A tryptophan on a helix of the target sits amid the binding site, with other tryptophans and a scattering of charged residues around it. The target is a B30.2/SPRY domain-containing protein from Clupeocephala, possibly just one domain of it.

Target sequence: SDARGGPAPDGRGSAGTELFFSPSDFSQLQLDENSMHRKLKLSNNNRKVTHVEEEQPYPHHPHRFDDWTYQLLCRNDLSGRCYWEVEWSGEVSISVSYRGIRRKGDSWECRFGMNHHSWSLWCDDTRYSVWHNKRETLLLSPPSGRVAVYVDCPAGSLSFFRVSSDSLIHLYTFNTTFTQPLYAGFTLWRSGLCPL

Starting minibinder, 83 residues: MKKRVVILLDRRGDKVLFFAWEAEDDNEDNDVTGIIEYKPNYTREQYVKAVVSIAFPNGKFLKILSFRRMGGIYVVKAEIEDE

The predicted pose of the binder on its target:
Amino acid sequence: SDARGGPAPDGRGSAGTELFFSPSDFSQLQLDENSMHRKLKLSNNNRKVTHVEEEQPYPHHPHRFDDWTYQLLCRNDLSGRCYWEVEWSGEVSISVSYRGIRRKGDSWECRFGMNHHSWSLWCDDTRYSVWHNKRETLLLSPPSGRVAVYVDCPAGSLSFFRVSSDSLIHLYTFNTTFTQPLYAGFTLWRSGLCPL
Amino acid sequence: MKKRVVILLDRRGDKVLFFAWEAEDDNEDNDVTGIIEYKPNYTREQYVKAVVSIAFPNGKFLKILSFRRMGGIYVVKAEIEDE
């Protein structure tokens, strides 16, 4: 029978923050390795992203996120109507952004959801919230480890769903006007936040 | 008059970055960012009081309404009173 209870090859995601993409979603989005923060590591044929303690030896690049902005963007612009899913664990954001988002510096303006350039679903083990331009809408839906995104660029519509077994459960829809090409983006925060 | 404020706190080693604004104020020019020192024996309330004194100098901290962790940071709602 199916191996739903069995571990995936990367089934140790409970120990840290990870994203995982199916082959088709990976092919659609095409991660931009030149944007990846040095603490984000690729594995499983580049379809898994993990937040790690040891900086990866990525070369300097003007488009690379740095400092404490543990983010990456995808290379392909989204047009028309796009749909993708991502499995996640730990603490992540699943976002869309204009290309011009700030990449460098210790600034809240680099973070998905904290500026006019980006729209973001923040996910952790307790809940979801959505952010745009520093404004939060807290969602009370219990988290699952898989999120779906649907964007209709001409209509200005961006929708997030959680995926539960055999159904999509709507989380939130942003309605706006997109004035520039959009790109998928992701944040992978360090597990085990340093406490105050 | 009592006001609600939103404060984001992000600890980075020996620093705590903050982003603060009044919940009902749509004027983004009034949003405040900054950095305060991490002090291991400070309480959550002491951190919030420190940020309020910097970000809302004409306001007096009254109480924390919520203090929760989300997205690798702390999202805080607090109440202040105009002086």
């Amino acid at each position: 029978s199916d191996a739903r209870g069995g571990p995936a090859p990367d089934g140790r995601g409970s120990a840290g923050t990870e994203l995982f993409f199916s082959p088709s979603d990976f092919s659609q989005l095409q991660l931009d390795e030149n944007s990846m923060h040095r603490k984000l590591k690729l594995s499983n044929n580049n379809r898994k992203v993990t937040h790690v303690e040891e900086e990866q030896p990525y070369p300097h690049h003007p488009h690379r996120f740095d400092d404490w902005t543990y983010q990456l963007l995808c290379r392909n612009d989204l047009s028309g109507r796009c749909y993708w899913e991502v499995e996640w664990s730990g603490e992540v954001s699943i976002s869309v952004s204009y290309r011009g988002i700030r990449r460098k510096g210790d600034s809240w303006e680099c973070r998905f959801g904290m500026n006019h350039h980006s729209w973001s679903l923040w996910c952790d083990d307790t809940r979801y919230s959505v952010w745009h331009n520093k404004r939060e809408t807290l969602l009370l839906s219990p988290p699952s480890g898989r999120v779906a995104v649907y964007v209709d660029c001409p209509a200005g519509s961006l929708s997030f769903f959680r995926v539960s077994s055999d159904s999509l459960i709507h989380l939130y829809t942003f309605n706006t006007t997109f004035t520039q090409p959009l790109y998928a983006g992701f944040t992978l925060w360090r597990s085990g936040l340093c406490p105050l | 008059m009592k006001k609600r404020v939103v404060i984001l706190l992000d600890r980075r080693g020996d620093k705590v970055l903050f982003f603060a604004w009044e919940a009902e104020d749509d004027n983004e020019d009034n949003d405040v960012t900054g950095i305060i020192e991490y002090k291991p024996n400070y309480t959550r309330e002491q951190y919030v009081k420190a940020v309020v004194s910097i970000a809302f100098p004409n306001g007096k901290f009254l109480k924390i309404l919520s203090f929760r962790r989300m997205g690798g940071i702390y999202v805080v709602k607090a109440e202040i009173e105009d002086e």

All structures and binding effects here come from computation, not measurement.

Initially, binder L8, D10, F19, T33 and I73 surround that tryptophan, W108. Binder residues 68 to 72 lie against target E91, W122, R127, E136 and W189, while another patch meets the target's last residue, L196. Each round edits the current lead, the best binder so far.

## Round 1: R68K/R69L

On binder strand 4, R68 forms a salt bridge with target E136 and touches L138, while R69 pairs with target E91 and touches L193. Does R68K/R69L bind more or less avidly than the starting design?

Result: Far less avidly, by prediction. K68 has no steady contact, and L69 only grazes target R127. Losing the salt bridges probably hurts, though neither edit is tested alone. The starting design stays.

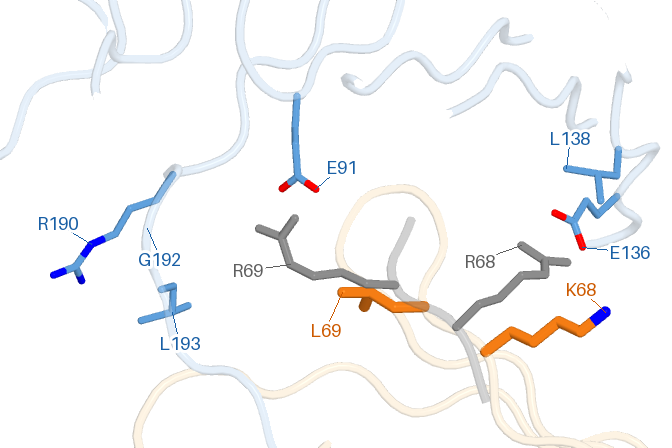
R68K/R69L near target E91, E136, L138 and L193, with old side chains gray, new ones orange and target residues blue. Throughout, dashed lines are the polar contacts of just the one model drawn; the text counts only contacts that most of the models share.

## Round 2: L8F/M70K

Binder L8, on strand 1, touches target W108 and M114. M70, on strand 4, lies against target W122, C123, D124, R127 and Y128. What does L8F/M70K do to binding?

Result: It impairs predicted binding and is dropped. F8 adds target W131 and K134. K70 forms a salt bridge with target D124 and a hydrogen bond to the R127 backbone, but leaves C123 and Y128. Placing a charge beside aromatic rings may cost more than it earns, or F8 may crowd its neighbours.

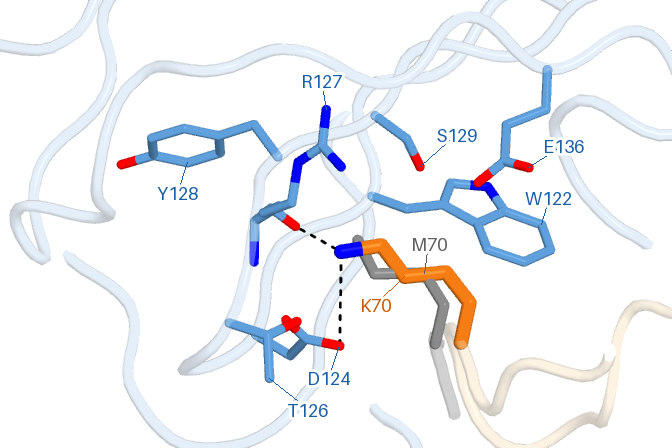
M70K with target W122, D124, R127 and Y128.

## Round 3: R68K/G71Q

Binder R68 pairs with target E136, and loop residue G71 hydrogen-bonds through its backbone to target W189. What is the binding outcome of R68K/G71Q?

Result: Impaired binding in the model, so the current lead stands. K68 keeps the salt bridge this time but loses target L138. Q71 retains the backbone bond and adds contacts with target V92 and W122. The loop may need glycine's flexibility, or lysine may be a poor substitute for arginine.

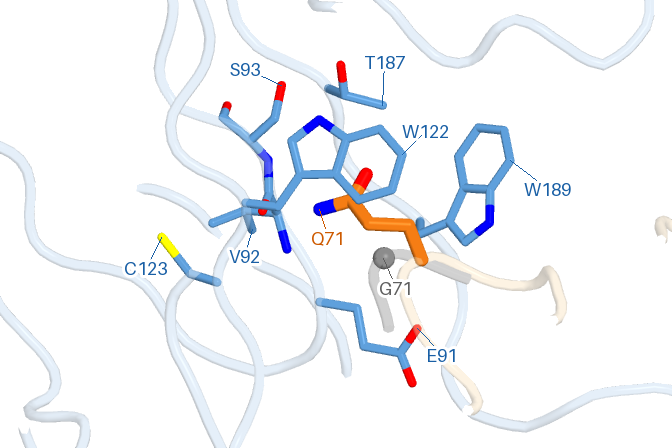
G71Q with target V92, W122 and W189.

## Round 4: W21F

Binder W21, on strand 2, rests against target K134. Would swapping in W21F improve our hit?

Result: Yes, a predicted improvement, and W21F becomes the current lead. F21 now meets target R135. Salt bridges appear from binder D31 to R135 and from binder K15 to target D106, and binder L17 reaches target W108. Binder R11 and V16 release target L196. The smaller ring plausibly lets strand 2 settle closer to the target.

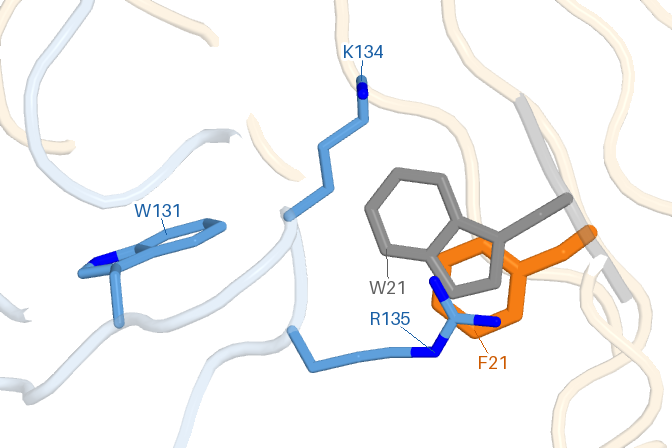
W21F with target W131, K134 and R135.

## Round 5: D31R

Binder loop residue D31 now pairs with target R135. Is the D31R variant a more or less avid binder?

Result: Less avid, the model says, and it is set aside. R31 puts a positive charge beside R135, so repulsion is the likely cause.

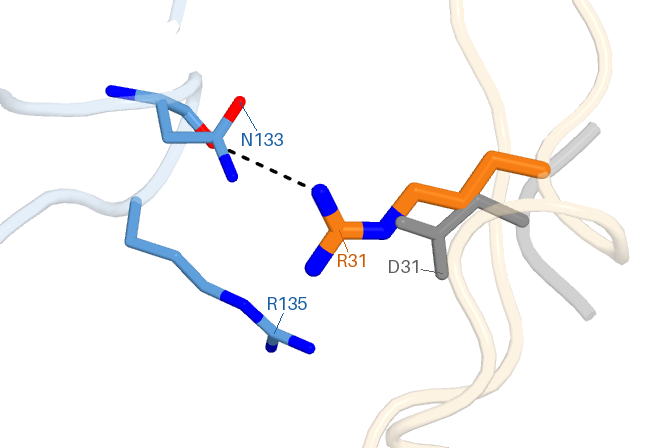
D31R with target N133 and R135.

## Round 6: R12F/G71Y

Binder R12, on strand 1, touches target W68 and pairs with D106, close to the like-charged R111. The backbone of binder G71 bonds to target W189. How does R12F/G71Y affect binding?

Result: It greatly impairs computed binding and is discarded. F12 touches W68 and D106 but cannot form the salt bridge. Y71 leans on target W122, T187 and W189 without the backbone bond, and binder M70 loses target C123 and D124. Lost polar bonds and a crowded loop could both contribute.

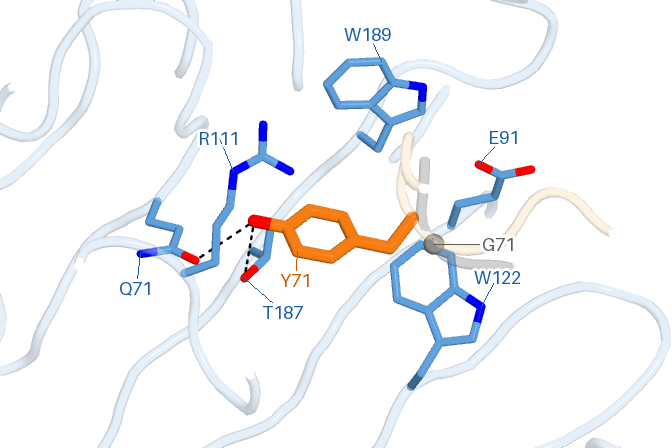
G71Y with target W122, T187 and W189.

## Round 7: R11Q/D31A

Binder R11, on strand 1, only brushes target L193 and C194, while D31 pairs with target R135. How does binding fare with R11Q/D31A?

Result: Essentially unchanged in the prediction, so the current lead stays. Q11 touches target P195, and A31 has no lasting contact. Unless Q11 compensates, the salt bridge looks dispensable, suggesting that D31R suffers mainly from its positive charge.

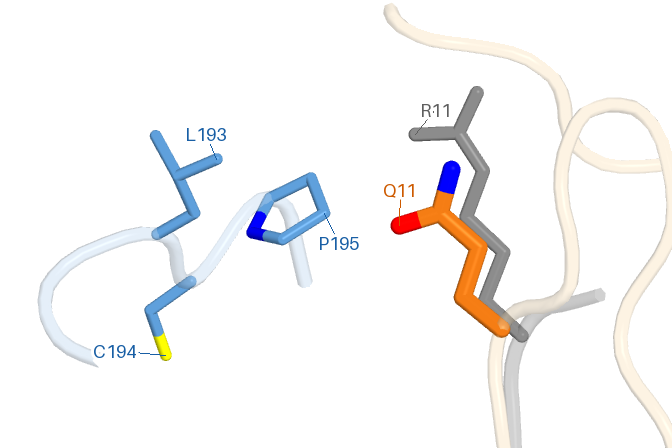
R11Q with target L193, C194 and P195.

## Round 8: R44K

Binder R44, on helix 1, touches target L196 and hydrogen-bonds to its backbone. Would R44K give us a better hit?

Result: No, it is predicted to be a lateral change and is not kept. K44 lets go of L196, while binder R11 regains a hydrogen bond to the backbone of target P195. Either R44 matters little or the changes offset each other.

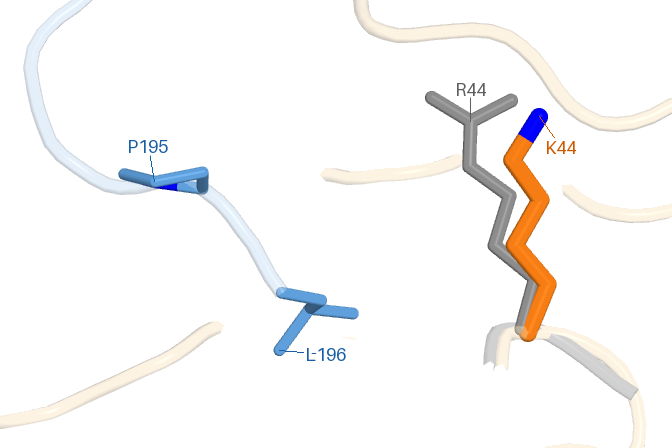
R44K with target P195 and L196.

## Round 9: Y47L/Y74K

Binder Y47, on helix 1, and Y74, on strand 5, both contact target L196. Y74 also hydrogen-bonds to the backbone of target C194. Does Y47L/Y74K bind more or less avidly than the current lead?

Result: Less avidly as modelled, so both tyrosines stay. The replacements still reach L196, but the hydrogen bond disappears and binder L9 loses L196. The rings may cradle the target's tail better, though their separate roles are unresolved.

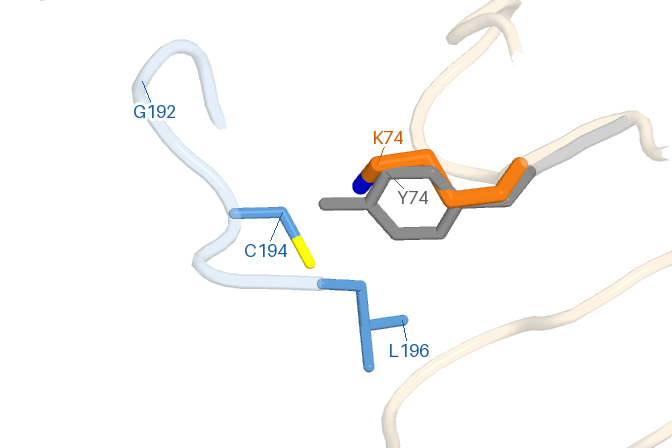
Y74K with target G192, C194 and L196.

## Round 10: Y38I

Binder loop residue Y38 rests on target C194. What does Y38I do to binding?

Result: It leaves predicted binding about the same and is not adopted. I38 merely skims target L196, so the tyrosine's contact seems to contribute little.

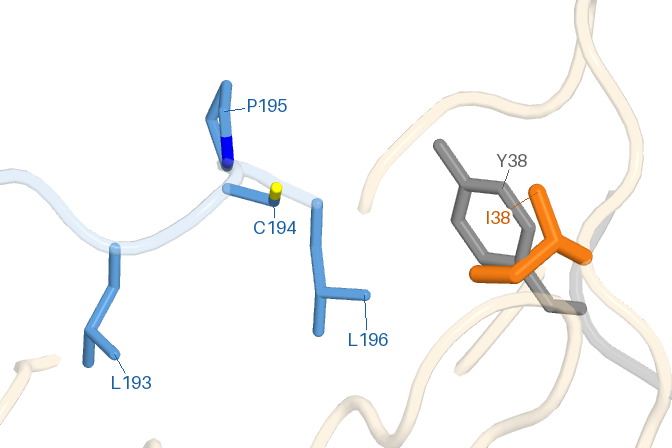
Y38I with target C194, P195 and L196.

## Round 11: I73R

Binder I73, on strand 5, sits among target W108, W122 and W131. What is the binding outcome of I73R?

Result: Severely impaired binding in the model, so I73 stays. R73 touches target W189 and lies near the positive R111. The whole binder shifts, and its L8 and D10 lose target W108. This aromatic pocket probably needs a hydrophobic occupant, and arginine brings a charge that is both hard to bury and repelled by R111.

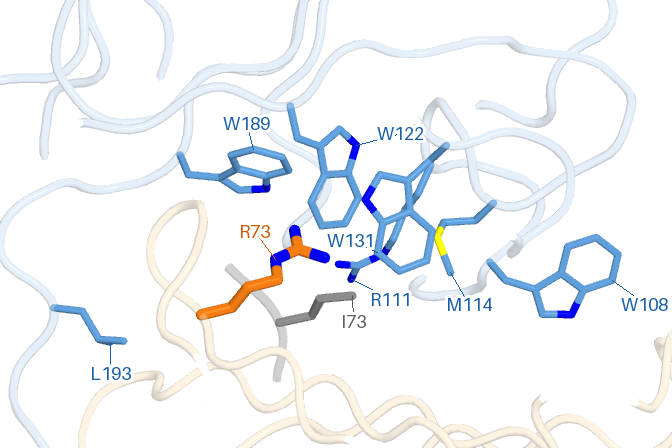
I73R with target W108, R111, W122, W131 and W189.

## Round 12: R12M/M70F

Binder R12 touches target W68 and pairs with D106, while M70 lies along target W122 to D124, R127 and Y128. Would switching to R12M/M70F improve our hit?

Result: No, a predicted setback, and the pair is dropped. M12 keeps W68, but neither it nor binder K15 pairs with D106. F70 keeps methionine's partners except Y128. The lost salt bridges are a plausible cause, though a rigid ring at 70 may also fit less well.

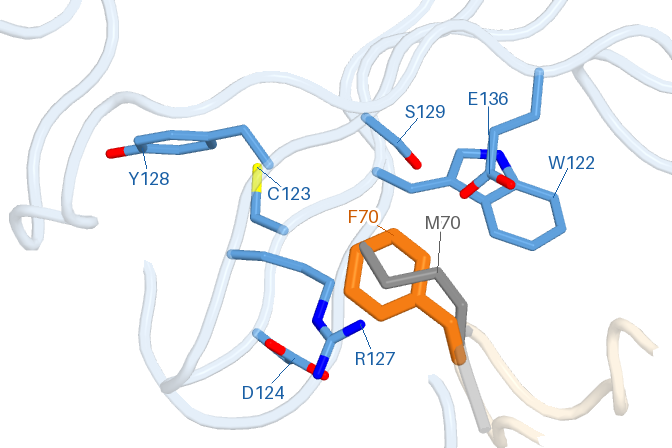
M70F with target W122, D124, R127 and Y128.

## Round 13: A50E

Binder A50, on helix 1, has no stable contact with the target. Does A50E bind more or less avidly?

Result: About equally avidly, by prediction, and A50 stays. E50 also makes no steady contact, which likely explains why the added charge is tolerated.

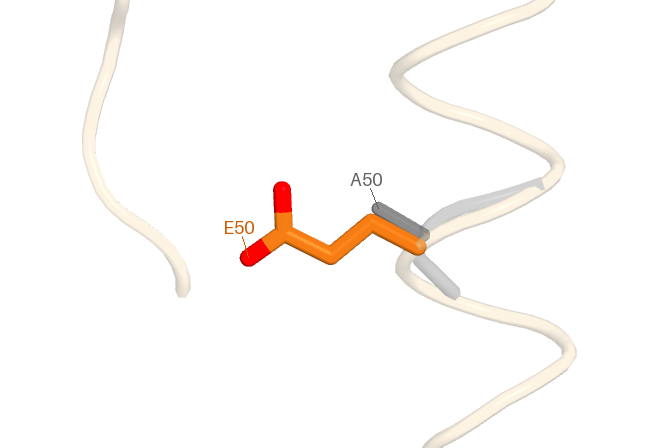
A50E, with no target residue near enough to draw.

## Round 14: Y38P

Binder Y38 still contacts target C194 from its loop. What effect does Y38P have on binding?

Result: Computed binding is about unchanged, and Y38 is retained. P38 only grazes target L196, and binder M70 loses target D124. Together with Y38I, this suggests a permissive position.

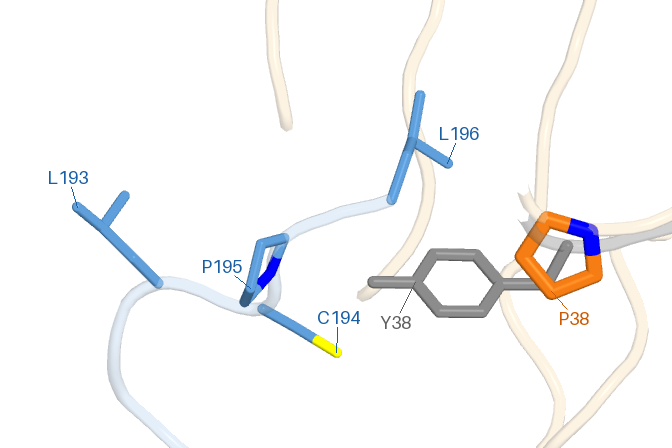
Y38P with target C194, P195 and L196.

## Round 15: D26P/T33E

Binder loop residue D26 makes no steady target contact, and T33, on strand 3, lightly touches target W108. How does binding turn out with D26P/T33E?

Result: Improved binding in the model, so both edits join W21F in the current lead. P26 remains out of contact, and E33 still only brushes W108. Elsewhere, binder L8 gains target K134, R12 nestles against target D106, and M70 trades target C123, D124 and R127 for W131. Proline may stiffen the loop, but the edited residues' contacts do not explain the gain, and neither edit can take sole credit.

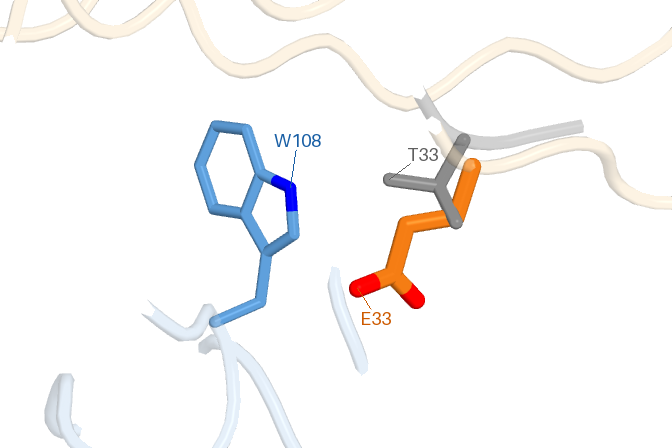
T33E with target W108.

## Round 16: G72D

Binder loop residue G72 makes only glancing contact with target W189 and L193. Would G72D improve on the current lead?

Result: No, the model sees a lateral change, and G72 stays. D72 rests against W189, while binder L17 loses target S107. There seems to be room for a small side chain here, with no clear benefit.

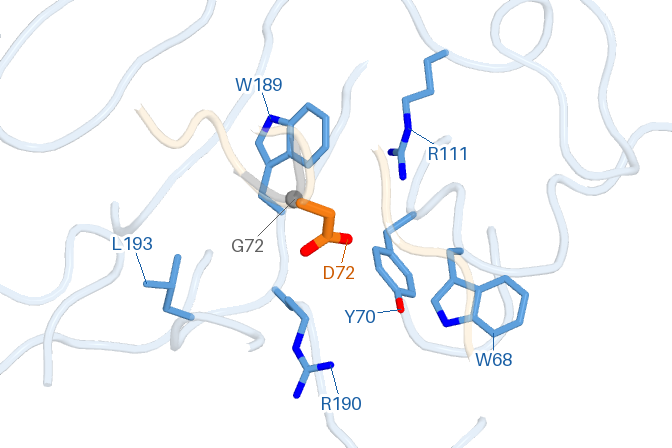
G72D with target W68, W189 and L193.

## What this target wants

The best design is W21F/D26P/T33E. It is predicted to bind better than the start, with a confidently modelled interface.

Final sequence: MKKRVVILLDRRGDKVLFFAFEAEDPNEDNDVEGIIEYKPNYTREQYVKAVVSIAFPNGKFLKILSFRRMGGIYVVKAEIEDE

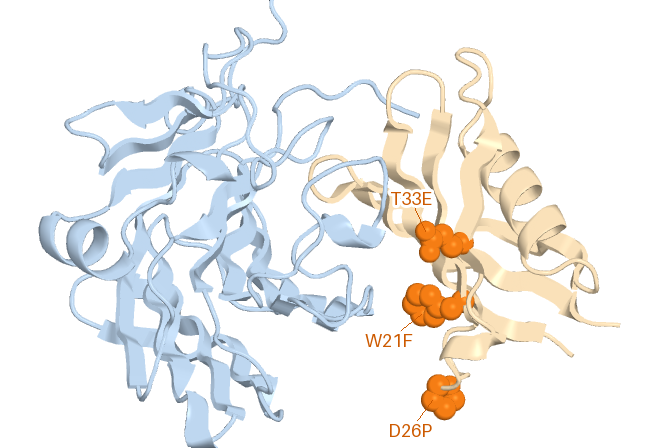
The final complex, with the target pale blue, the binder pale orange and side chains that differ from the start as orange spheres.

The predictions favor hydrophobic side chains against the target's tryptophans. Binder L8, L17, F19 and I73 surround target W108, M70 meets target W122, W131 and W189, and V75 also touches W131. The clearest evidence is at binder position 73, where arginine alone causes a large predicted loss. At position 21, phenylalanine is favored over tryptophan.

Around that core, the favored design matches charges: binder D10 with target R111, R12 and K15 with target D106, R68 with target E136, and R69 with target E91. It also keeps binder G71 small, and Y47 and Y74 against the target's tail. Support for these features, and for M70, comes from modelled contacts or paired edits, and P26 and E33 are likewise favored only as a pair. Binder positions 11, 38, 44, 50 and 72 tolerate the substitutions tried.

The predictions argue against positive charge at binder positions 73 and 31, near target R111 and R135 respectively. More tentatively, they discourage bulk at 71, lysine at 70 or 74, and hydrophobic replacements for the arginines at 12 and 69.